An antibody Fv against a helical face of a putative pterin-4-alpha-carbinolamine dehydratase

The surface that the antibody covered on this putative pterin-4-alpha-carbinolamine dehydratase was mostly helical, with a few loop residues and the N-terminus also taking part. It combined a nonpolar patch of proline, leucine, alanine and methionine with charged arginine, lysine, aspartate and glutamate side chains. Nothing was tested at the bench; all structures and effects on binding were computed.

Target sequence: MNKLPPQEASERLRHLSGWRIDDDRLIKEYIFKDFREAVEFINRIRPLADAMNHHPDLCISYNKVKAELTTHDAGGLTELDFELAKKMDESFNAVH

Starting antibody: VH: EVQLVQSGAEVKKPGSSVKVSCKASGYTFTVYGIHWVRQAPGQGLEWIGEIFPYNDKTKYNQKFKDRATLTVDKSTSTAYMELSSLRSEDTAVYYCARFAILSYYSFEVVWGQGTLVTVSS VL: DIQMTQSPSSVSASVGDRVTITCKASQSIYNWRAWYQQKPGKSPKLLIYKINGLQSGVPSRFSDSGSGTDFTLTISSLQPEDFATYFCQQFSYLPYTFGGGTKVEIK

Computed backbone of the complex, before any changes:
């Protein structure tokens, strides 16, 4: 799997909401009512990531979850990162 | 429409090998793993293993790890399961399947039609 | 690996009967479970799945209930086309695993 050309990554980014590309990483911060909801979100996305064998870097700070996606084997962004971002957004939107 | 189409039935002698193909269409082949599951006559489902087409990473049921080999050809969107040193108890229908968690609300399963492998002398 | 214990292994029933099939997971699978129907000579067919309590559409006589480790498929009024083998599955943790199956037979 090869790293996406910058033009294609930018086009795929246009179909996401609240994500940005920085230093070959796809980044978004989710904000929740409290810690419980943040943890529940992480638990909802774990099976999605496992099913793809592709996982985000996550940092949880109380009611905030910062997600960073990249494909280490490709040295940058691939379609896997954008597909996972879409699934994470759908999981977030499902309860909000 | 997502489809998994398998190769036809095979009759094999003990000690030989079989290679079953599974051609995928209707989705991005690299996003999800292809699972292989068999069902002996009148029996339940037995998981053989899984391959992720993105990086060829495999996971095997320990029972099969020394005899089963899972591969993919990304250019043809085709997965393969090879089982060696066949025995009569390997007689079964072999399925490929895609278990896809598409979103929080969406679980989609596609099974291949099955490939009967008969091992007899 | 998560063991799925399904019971009963078979049930004899008549059209119109209520049929109940249970599955128990060896550890919590939350709501990441599915039920399959399989007729002889055919691939399994996805019937119901539950993710965080959600169910997708099937004939209204089929329902799923339970939580975490214990869950149940109910057929409220058995129809002629429902005579088949049923399997539960967990898809919370890889490898995904199946129950041993329940054959629903005509009495």
């Amino acid at each position: 799997m090869n790293k996406l050309p910058p033009q294609e990554a930018s086009e795929r980014l246009r179909h996401l909401s609240g994500w940005r590309i920085d230093d070959d990483r796809l980044i978004k911060e989710y904000i929740f009512k409290d810690f419980r909801e943040a943890v529940e979100f992480i638990n909802r996305i774990r099976p999605l990531a496992d099913a793809m064998n592709h996982h985000p870097d996550l940092c949880i700070s109380y009611n905030k979850v910062k997600a960073e996606l990249t494909t280490h084997d490709a040295g940058g962004l691939t379609e896997l990162d954008f597909e996972l971002a879409k699934k994470m957004d759908e999981s977030f939107n499902a309860v909000h | 429409e997502v489809q998994l189409v398998q190769s036809g039935a095979e009759v094999k002698k003990p000690g030989s090998s079989v290679k079953v193909s599974c051609k995928a269409s209707g989705y991005t082949f690299t996003v999800y793993g292809i699972h292989w599951v068999r069902q002996a006559p009148g029996q339940g489902l037995e998981w053989i293993g899984e391959i992720f087409p993105y990086n060829d990473k495999t996971k095997y049921n320990q029972k099969f790890k020394d005899r089963a080999t899972l591969t993919v050809d990304k250019s043809t969107s085709t997965a393969y399961m090879e089982l060696s040193s066949l025995r009569s108890e390997d007689t079964a229908v072999y399925y490929c399947a895609r278990f896809a968690i598409l979103s929080y609300y969406s679980f989609e399963v596609v099974w291949g039609q099955g490939t009967l492998v008969t091992v007899s002398s | 690996d998560i063991q799925m214990t399904q019971s009963p292994s078979s049930v004899s029933a008549s059209v119109g009967d209520r049929v109940t099939i249970t599955c128990k997971a060896s550890q919590s699978i939350y709501n990441w479970r599915a039920w399959y129907q399989q007729k002889p000579g055919k691939s399994p067919k996805l019937l119901i799945y539950k993710i965080n309590g959600l169910q997708s559409g099937v004939p209204s006589r089929f329902s799923d209930s339970g939580s975490g480790t214990d869950f149940t498929l109910t057929i409220s009024s058995l129809q002629p086309e429902d005579f088949a083998t049923y399997f539960c599955q967990q898809f919370s943790y890889l490898p995904y695993t199946f129950g041993g199956g329940t054959k629903v037979e005509i009495k």

Residues were numbered sequentially along each chain, without an antibody numbering scheme. Each mutant was made from the running best, initially the starting antibody, and compared with it.

Once heavy-chain V31F and Y104W were introduced, the predicted interaction with the target remained about the same. In CDR-H1, valine had rested against target M52 and L80, whereas phenylalanine met E79, L80 and E83. In CDR-H3, tryptophan kept the tyrosine's contacts with target R44, S91 and A94. Heavy-chain Y32 meanwhile stopped packing against target K87. The extra bulk brought no evident net gain and was not retained.

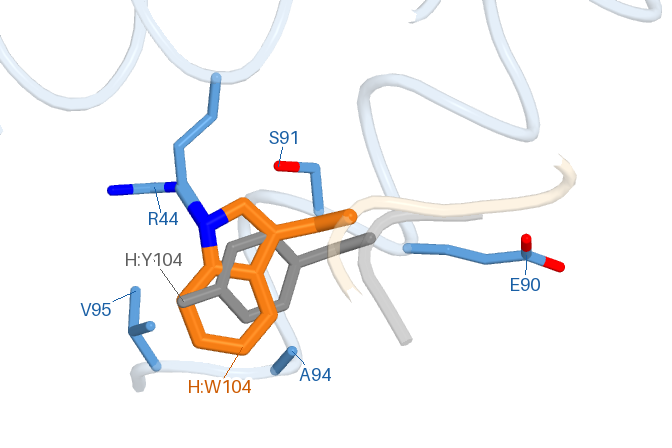
Heavy-chain Y104W near target R44, S91 and A94, with the old side chain in gray, the new one in orange and target residues in blue. The close-ups each come from a single predicted structure, whose polar contacts are dashed; the description keeps to bonds found in a majority of the models.

The predicted affinity conferred by heavy-chain F52Y and Y105D trailed that of the running best. F52, in CDR-H2, had lain against target M52 and N53, while Y105, in CDR-H3, had covered target A94 and hydrogen-bonded to its backbone. Both swaps added polarity at largely nonpolar contacts, a plausible cost, but the mutant could not be placed reliably on the target.

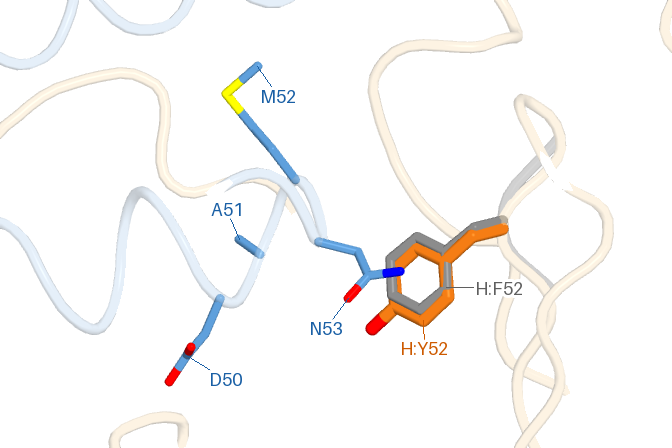
Heavy-chain F52Y beside target A51, M52 and N53.

For heavy-chain Y104I with light-chain W32D, the forecast was much worse binding. The tyrosine had spanned target R44, S91 and A94, and the CDR-L1 tryptophan had leaned on target P47. No dependable complex emerged. Aromatic faces pack well against arginine and proline, so removing either ring could have been responsible.

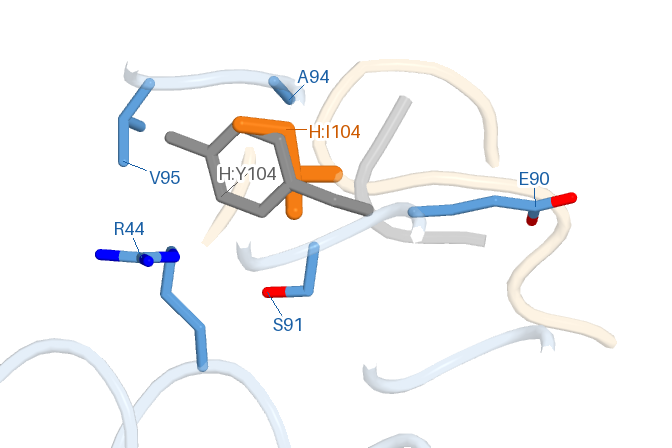
Heavy-chain Y104I with target R44, S91 and A94.

Heavy-chain Y54I with light-chain F91W appeared strongly detrimental to modelled binding. Y54, in CDR-H2, had reached target M1, T71 and L80, whereas F91, in CDR-L3, had only grazed target P47. Isoleucine may have lacked the reach, or tryptophan may have crowded its surroundings, but the mutant's binding geometry was too uncertain to tell.

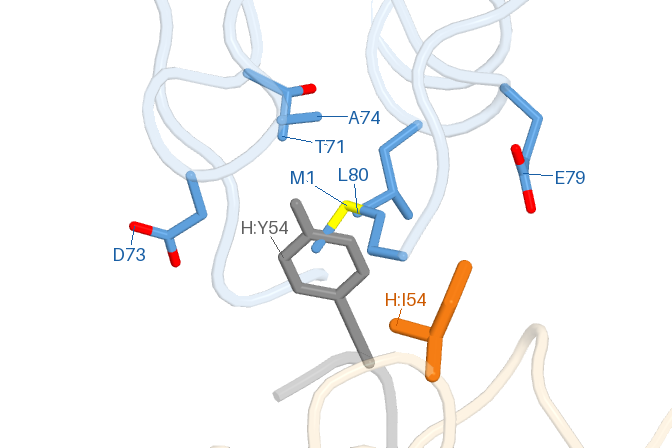
Heavy-chain Y54I among target M1, T71, E79 and L80.

Heavy-chain Y32F and light-chain N52Y, compared with the running best, produced far looser predicted binding. The first swap removed the hydroxyl from a tyrosine that had packed against and hydrogen-bonded to target K87. The second enlarged a CDR-L2 residue that had scarcely reached target R44. Without a trustworthy structure, the two effects could not be separated.

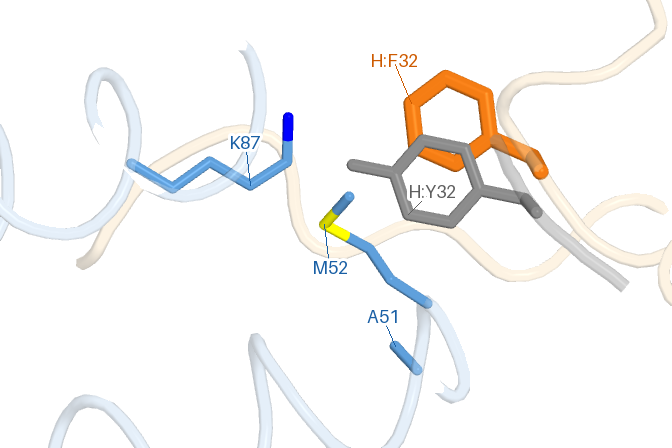
Heavy-chain Y32F, laid onto the earlier design's pose, with target A51, M52 and K87.

The mutant carrying heavy-chain I101N and light-chain S92D was evaluated, and the computed verdict was severely detrimental. I101, in CDR-H3, had sat on target P47, L48 and A51, and S92, in CDR-L3, had hydrogen-bonded to target R46. The new contacts were unresolved, although burying a polar amide on that nonpolar patch seemed the likelier liability.

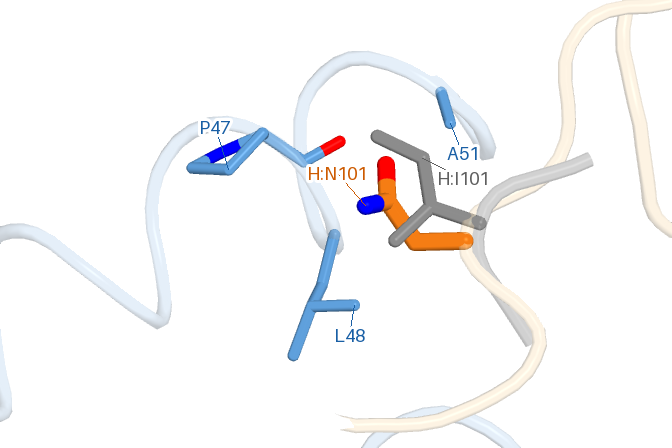
Heavy-chain I101N with target P47, L48 and A51.

Once heavy-chain F52Y and I101V were introduced, the modelled interaction weakened sharply, and no convincing arrangement of the complex was found. Valine preserved the nonpolar character facing target P47, L48 and A51 but was one carbon smaller, while tyrosine added a hydroxyl near target M52 and N53. That such modest changes cost so much suggested a close fit at one or both sites.

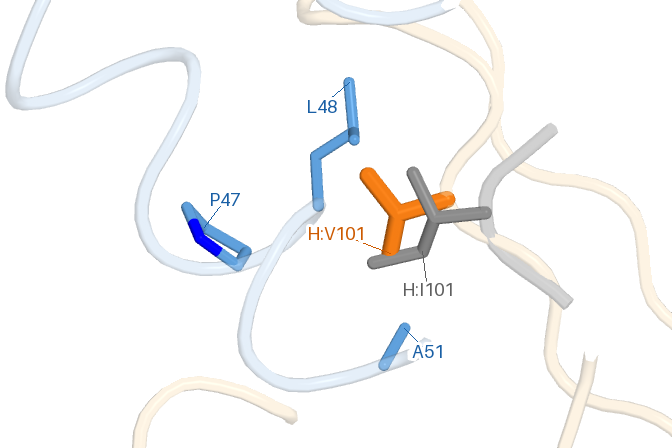
Heavy-chain I101V facing target P47, L48 and A51.

The expected affinity with heavy-chain I101V and Y105D fell below that of the running best. The swaps shortened the side chain on the nonpolar patch and removed the ring on target A94, again leaving the binding mode undetermined. Every pairing of heavy-chain F52Y, I101V and Y105D had now lost ground, so no single one of them explained all the losses.

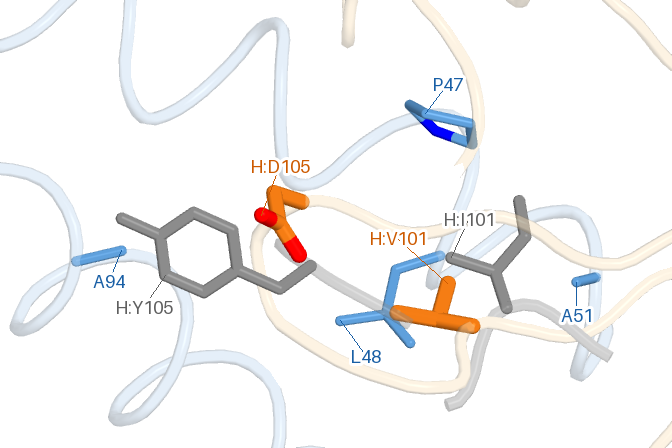
Heavy-chain I101V and Y105D with target P47, L48, A51 and A94.

For light-chain Y30D and S92D, the prediction was essentially no change. D92 kept the backbone hydrogen bond to target R46 and replaced serine's other hydrogen bond with a salt bridge. Y30 had only brushed R46, D30 made no lasting contact, and heavy-chain Y104 slipped off target A94. The pair was not kept, but the tolerance of S92D here cast further suspicion on heavy-chain I101N in the earlier mutant.

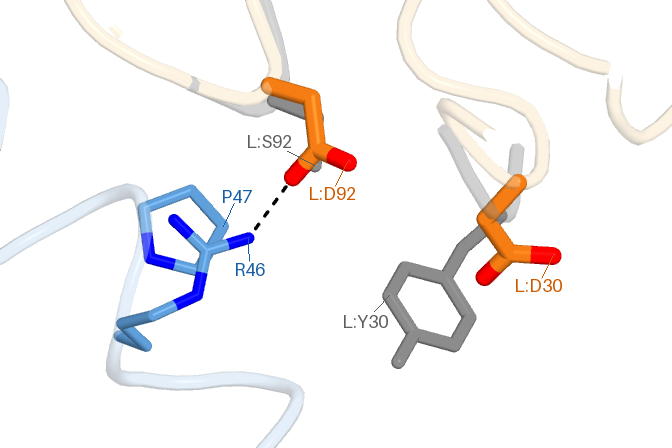
Light-chain S92D and Y30D near target R46 and P47.

Heavy-chain T30Y and Y32W appeared inconsequential for predicted binding. Threonine had touched target M1 and hydrogen-bonded to E79, whereas tyrosine lay against E79 and L80. Tryptophan gave up the hydrogen bond to target K87 but spread over L48, A51, M52 and K87. Broader packing may have just offset the lost hydrogen bonds, and the starting antibody remained the running best.

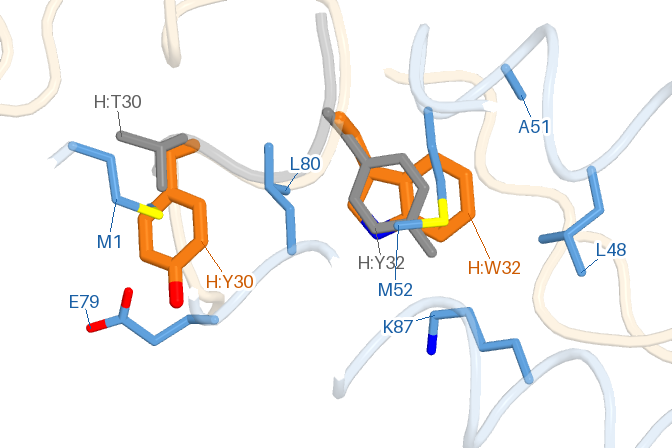
Heavy-chain Y32W and T30Y with target M1, L48, M52, E79, L80 and K87.

Heavy-chain V31L and light-chain W32F produced far tighter computed binding than the running best. Leucine exchanged valine's contacts with target M52 and L80 for E79 and E83, and phenylalanine reached target R44 as well as the P47 that tryptophan had covered. Elsewhere in the heavy chain, Y32 moved its hydrogen bond from target K87 to E83, F52 gained target L80 and K57 met target N53, while I101 and Y104 lost target A51 and A94, respectively. The smaller ring and longer aliphatic chain may have let the interface settle more favorably, though neither could be credited alone. Both swaps were carried forward.

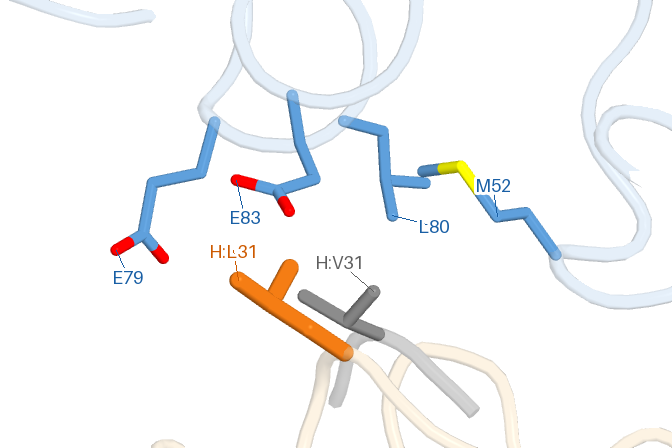
Heavy-chain V31L among target M52, E79, L80 and E83.

Heavy-chain F52Y was evaluated with the light-chain reversion F32W, and the predicted effect was strongly detrimental. Tyrosine retained target N53 but lost M52 and L80, and tryptophan kept target P47 but lost R44. The hydrogen bond from heavy-chain Y32 returned to target K87, and heavy-chain K57 and S103 parted from target N53 and E90. A hydroxyl poorly suited to the methionine and leucine surface would fit every F52Y mutant, although that swap was never made alone.

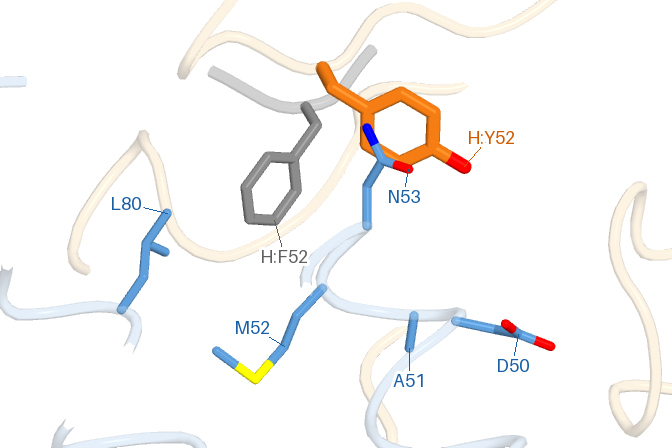
Heavy-chain F52Y with target M52, N53 and L80.

Once heavy-chain K57H and light-chain L94F were introduced, the predicted interaction strengthened. In CDR-H2, lysine had merely rested on target N53, whereas histidine also hydrogen-bonded to it. In CDR-L3, phenylalanine extended leucine's contact with target D50 to include A51. Heavy-chain Y54 gained packing on target E79 and light-chain Y30 on target N43, while heavy-chain L31 and Y32 released target E83. The new hydrogen bond and wider coverage plausibly outweighed those losses, and this mutant became the running best.

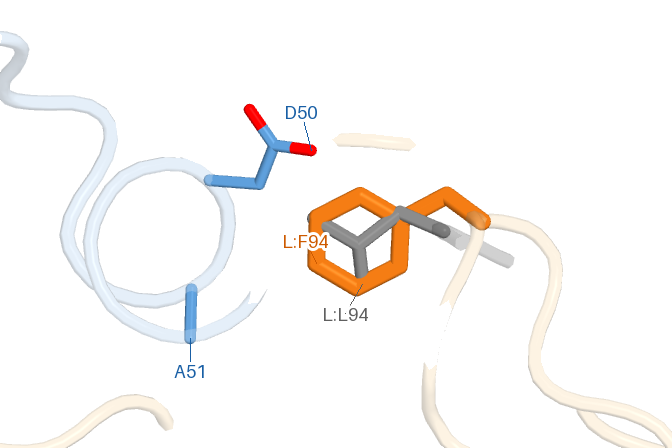
Light-chain L94F beside target D50 and A51.

The computed affinity conferred by heavy-chain L102E and Y104D lagged far behind that of the running best. L102 had lain at the fringe of target K87 and E90; glutamate formed a salt bridge with K87 but also approached the like-charged E83. Aspartate preserved the tyrosine's contacts with target R44 and S91, adding a salt bridge and a hydrogen bond, while heavy-chain Y105 lost S91. Repulsion, the missing ring and the cost of stripping water from two carboxylates may have overwhelmed the new ion pairs.

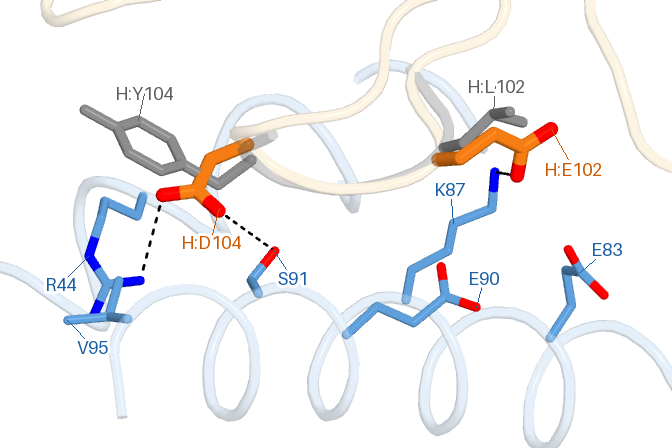
Heavy-chain Y104D and L102E with target R44, E83, K87 and S91.

For heavy-chain Y54H and I101D, the outlook was much poorer predicted binding. Tyrosine had covered target M1, T78, E79 and L80 and hydrogen-bonded to E79, but histidine retained only L80. Aspartate kept isoleucine's contact with target L48 and its backbone hydrogen bond to K87, but lost P47. The antibody shifted, separating heavy-chain H57 from target N53 and heavy-chain F52 from target L80. As before, these positions seemed to need a long aromatic and a full-sized aliphatic side chain, respectively.

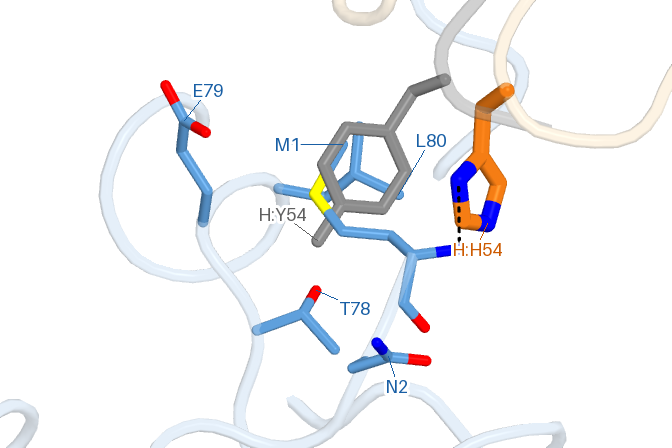
Heavy-chain Y54H near target M1, T78, E79 and L80.

Light-chain F32Y and S92G appeared highly detrimental to modelled binding. Tyrosine stayed on target P47 but traded packing against R44 for a hydrogen bond to its backbone. Glycine kept the backbone hydrogen bond to target R46 and lost the one from serine's side chain. A looser hold on either arginine, or a more flexible CDR-L3, could have accounted for the decline.

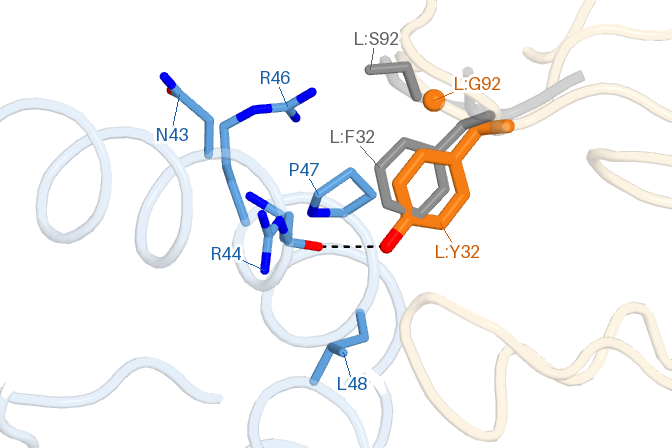
Light-chain F32Y and S92G with target R44, R46 and P47.

Heavy-chain F52K and light-chain Y30Q produced looser predicted binding than the running best. Lysine touched only target N53, abandoning phenylalanine's contacts with A51, M52 and L80, and heavy-chain H57 lost its hold on N53. Glutamine exchanged tyrosine's packing on target N43 for a hydrogen bond to R46. That bond, along with new contacts from heavy-chain L31 and Y54, apparently did not repay the lost aromatic packing.

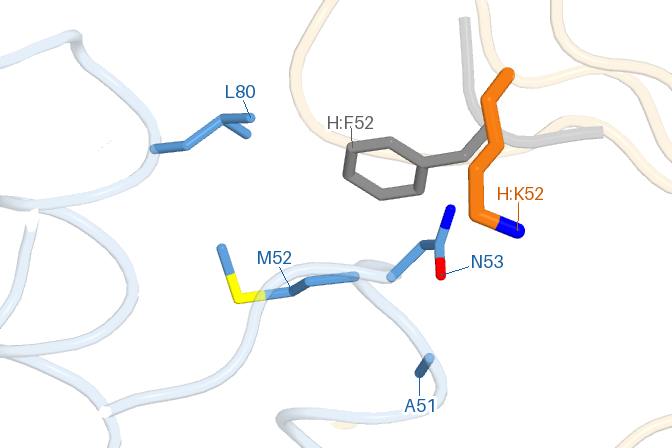
Heavy-chain F52K with target A51, M52, N53 and L80.

The best design overall carried heavy-chain V31L and K57H with light-chain W32F and L94F. It was predicted to bind far better than the starting antibody, and its interface was modelled with confidence.

Final antibody: VH: EVQLVQSGAEVKKPGSSVKVSCKASGYTFTLYGIHWVRQAPGQGLEWIGEIFPYNDHTKYNQKFKDRATLTVDKSTSTAYMELSSLRSEDTAVYYCARFAILSYYSFEVVWGQGTLVTVSS VL: DIQMTQSPSSVSASVGDRVTITCKASQSIYNFRAWYQQKPGKSPKLLIYKINGLQSGVPSRFSDSGSGTDFTLTISSLQPEDFATYFCQQFSYFPYTFGGGTKVEIK

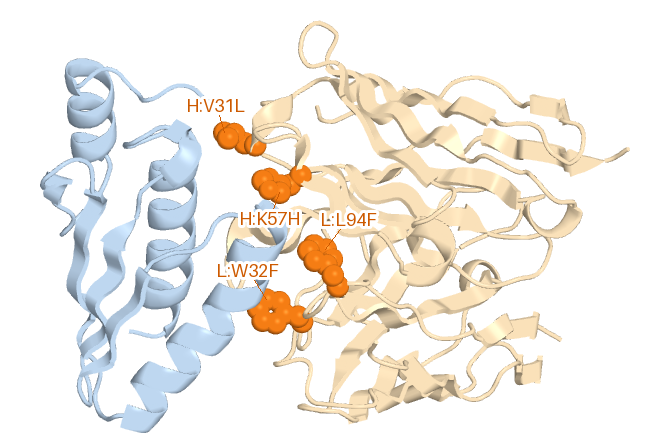
The whole final complex, with the target in pale blue, the antibody in pale orange and side chains that differ from the start as orange spheres.

Because the swaps came in pairs, preferences at single positions remained inferences. The predictions favored nonpolar cover for target P47, L48, A51, M52 and L80, supplied by heavy-chain F52 and I101 and light-chain F32 and F94. Around that core they favored aromatic rings: heavy-chain Y54 on target M1 and T78 to L80, heavy-chain Y104 on target R44 and S91, where tryptophan also seemed tolerated, and heavy-chain Y105 on target S91, A94 and V95. The favored polar contacts were hydrogen bonds, notably heavy-chain H57 to target N53 and light-chain S92 to target R46, against which light-chain Y93 also lay. Heavy-chain L31 accompanied the largest gain but was not a principal contact in the final complex.

The predictions disfavored mutants that added a hydroxyl or charge to the core, shortened heavy-chain I101, or removed the heavy-chain rings around it. Extra bulk did not reliably help, and no mutant that gained a salt bridge improved predicted binding. Despite its many charges, this surface was best served in the models by closely fitted nonpolar and aromatic side chains, supported by a few hydrogen bonds.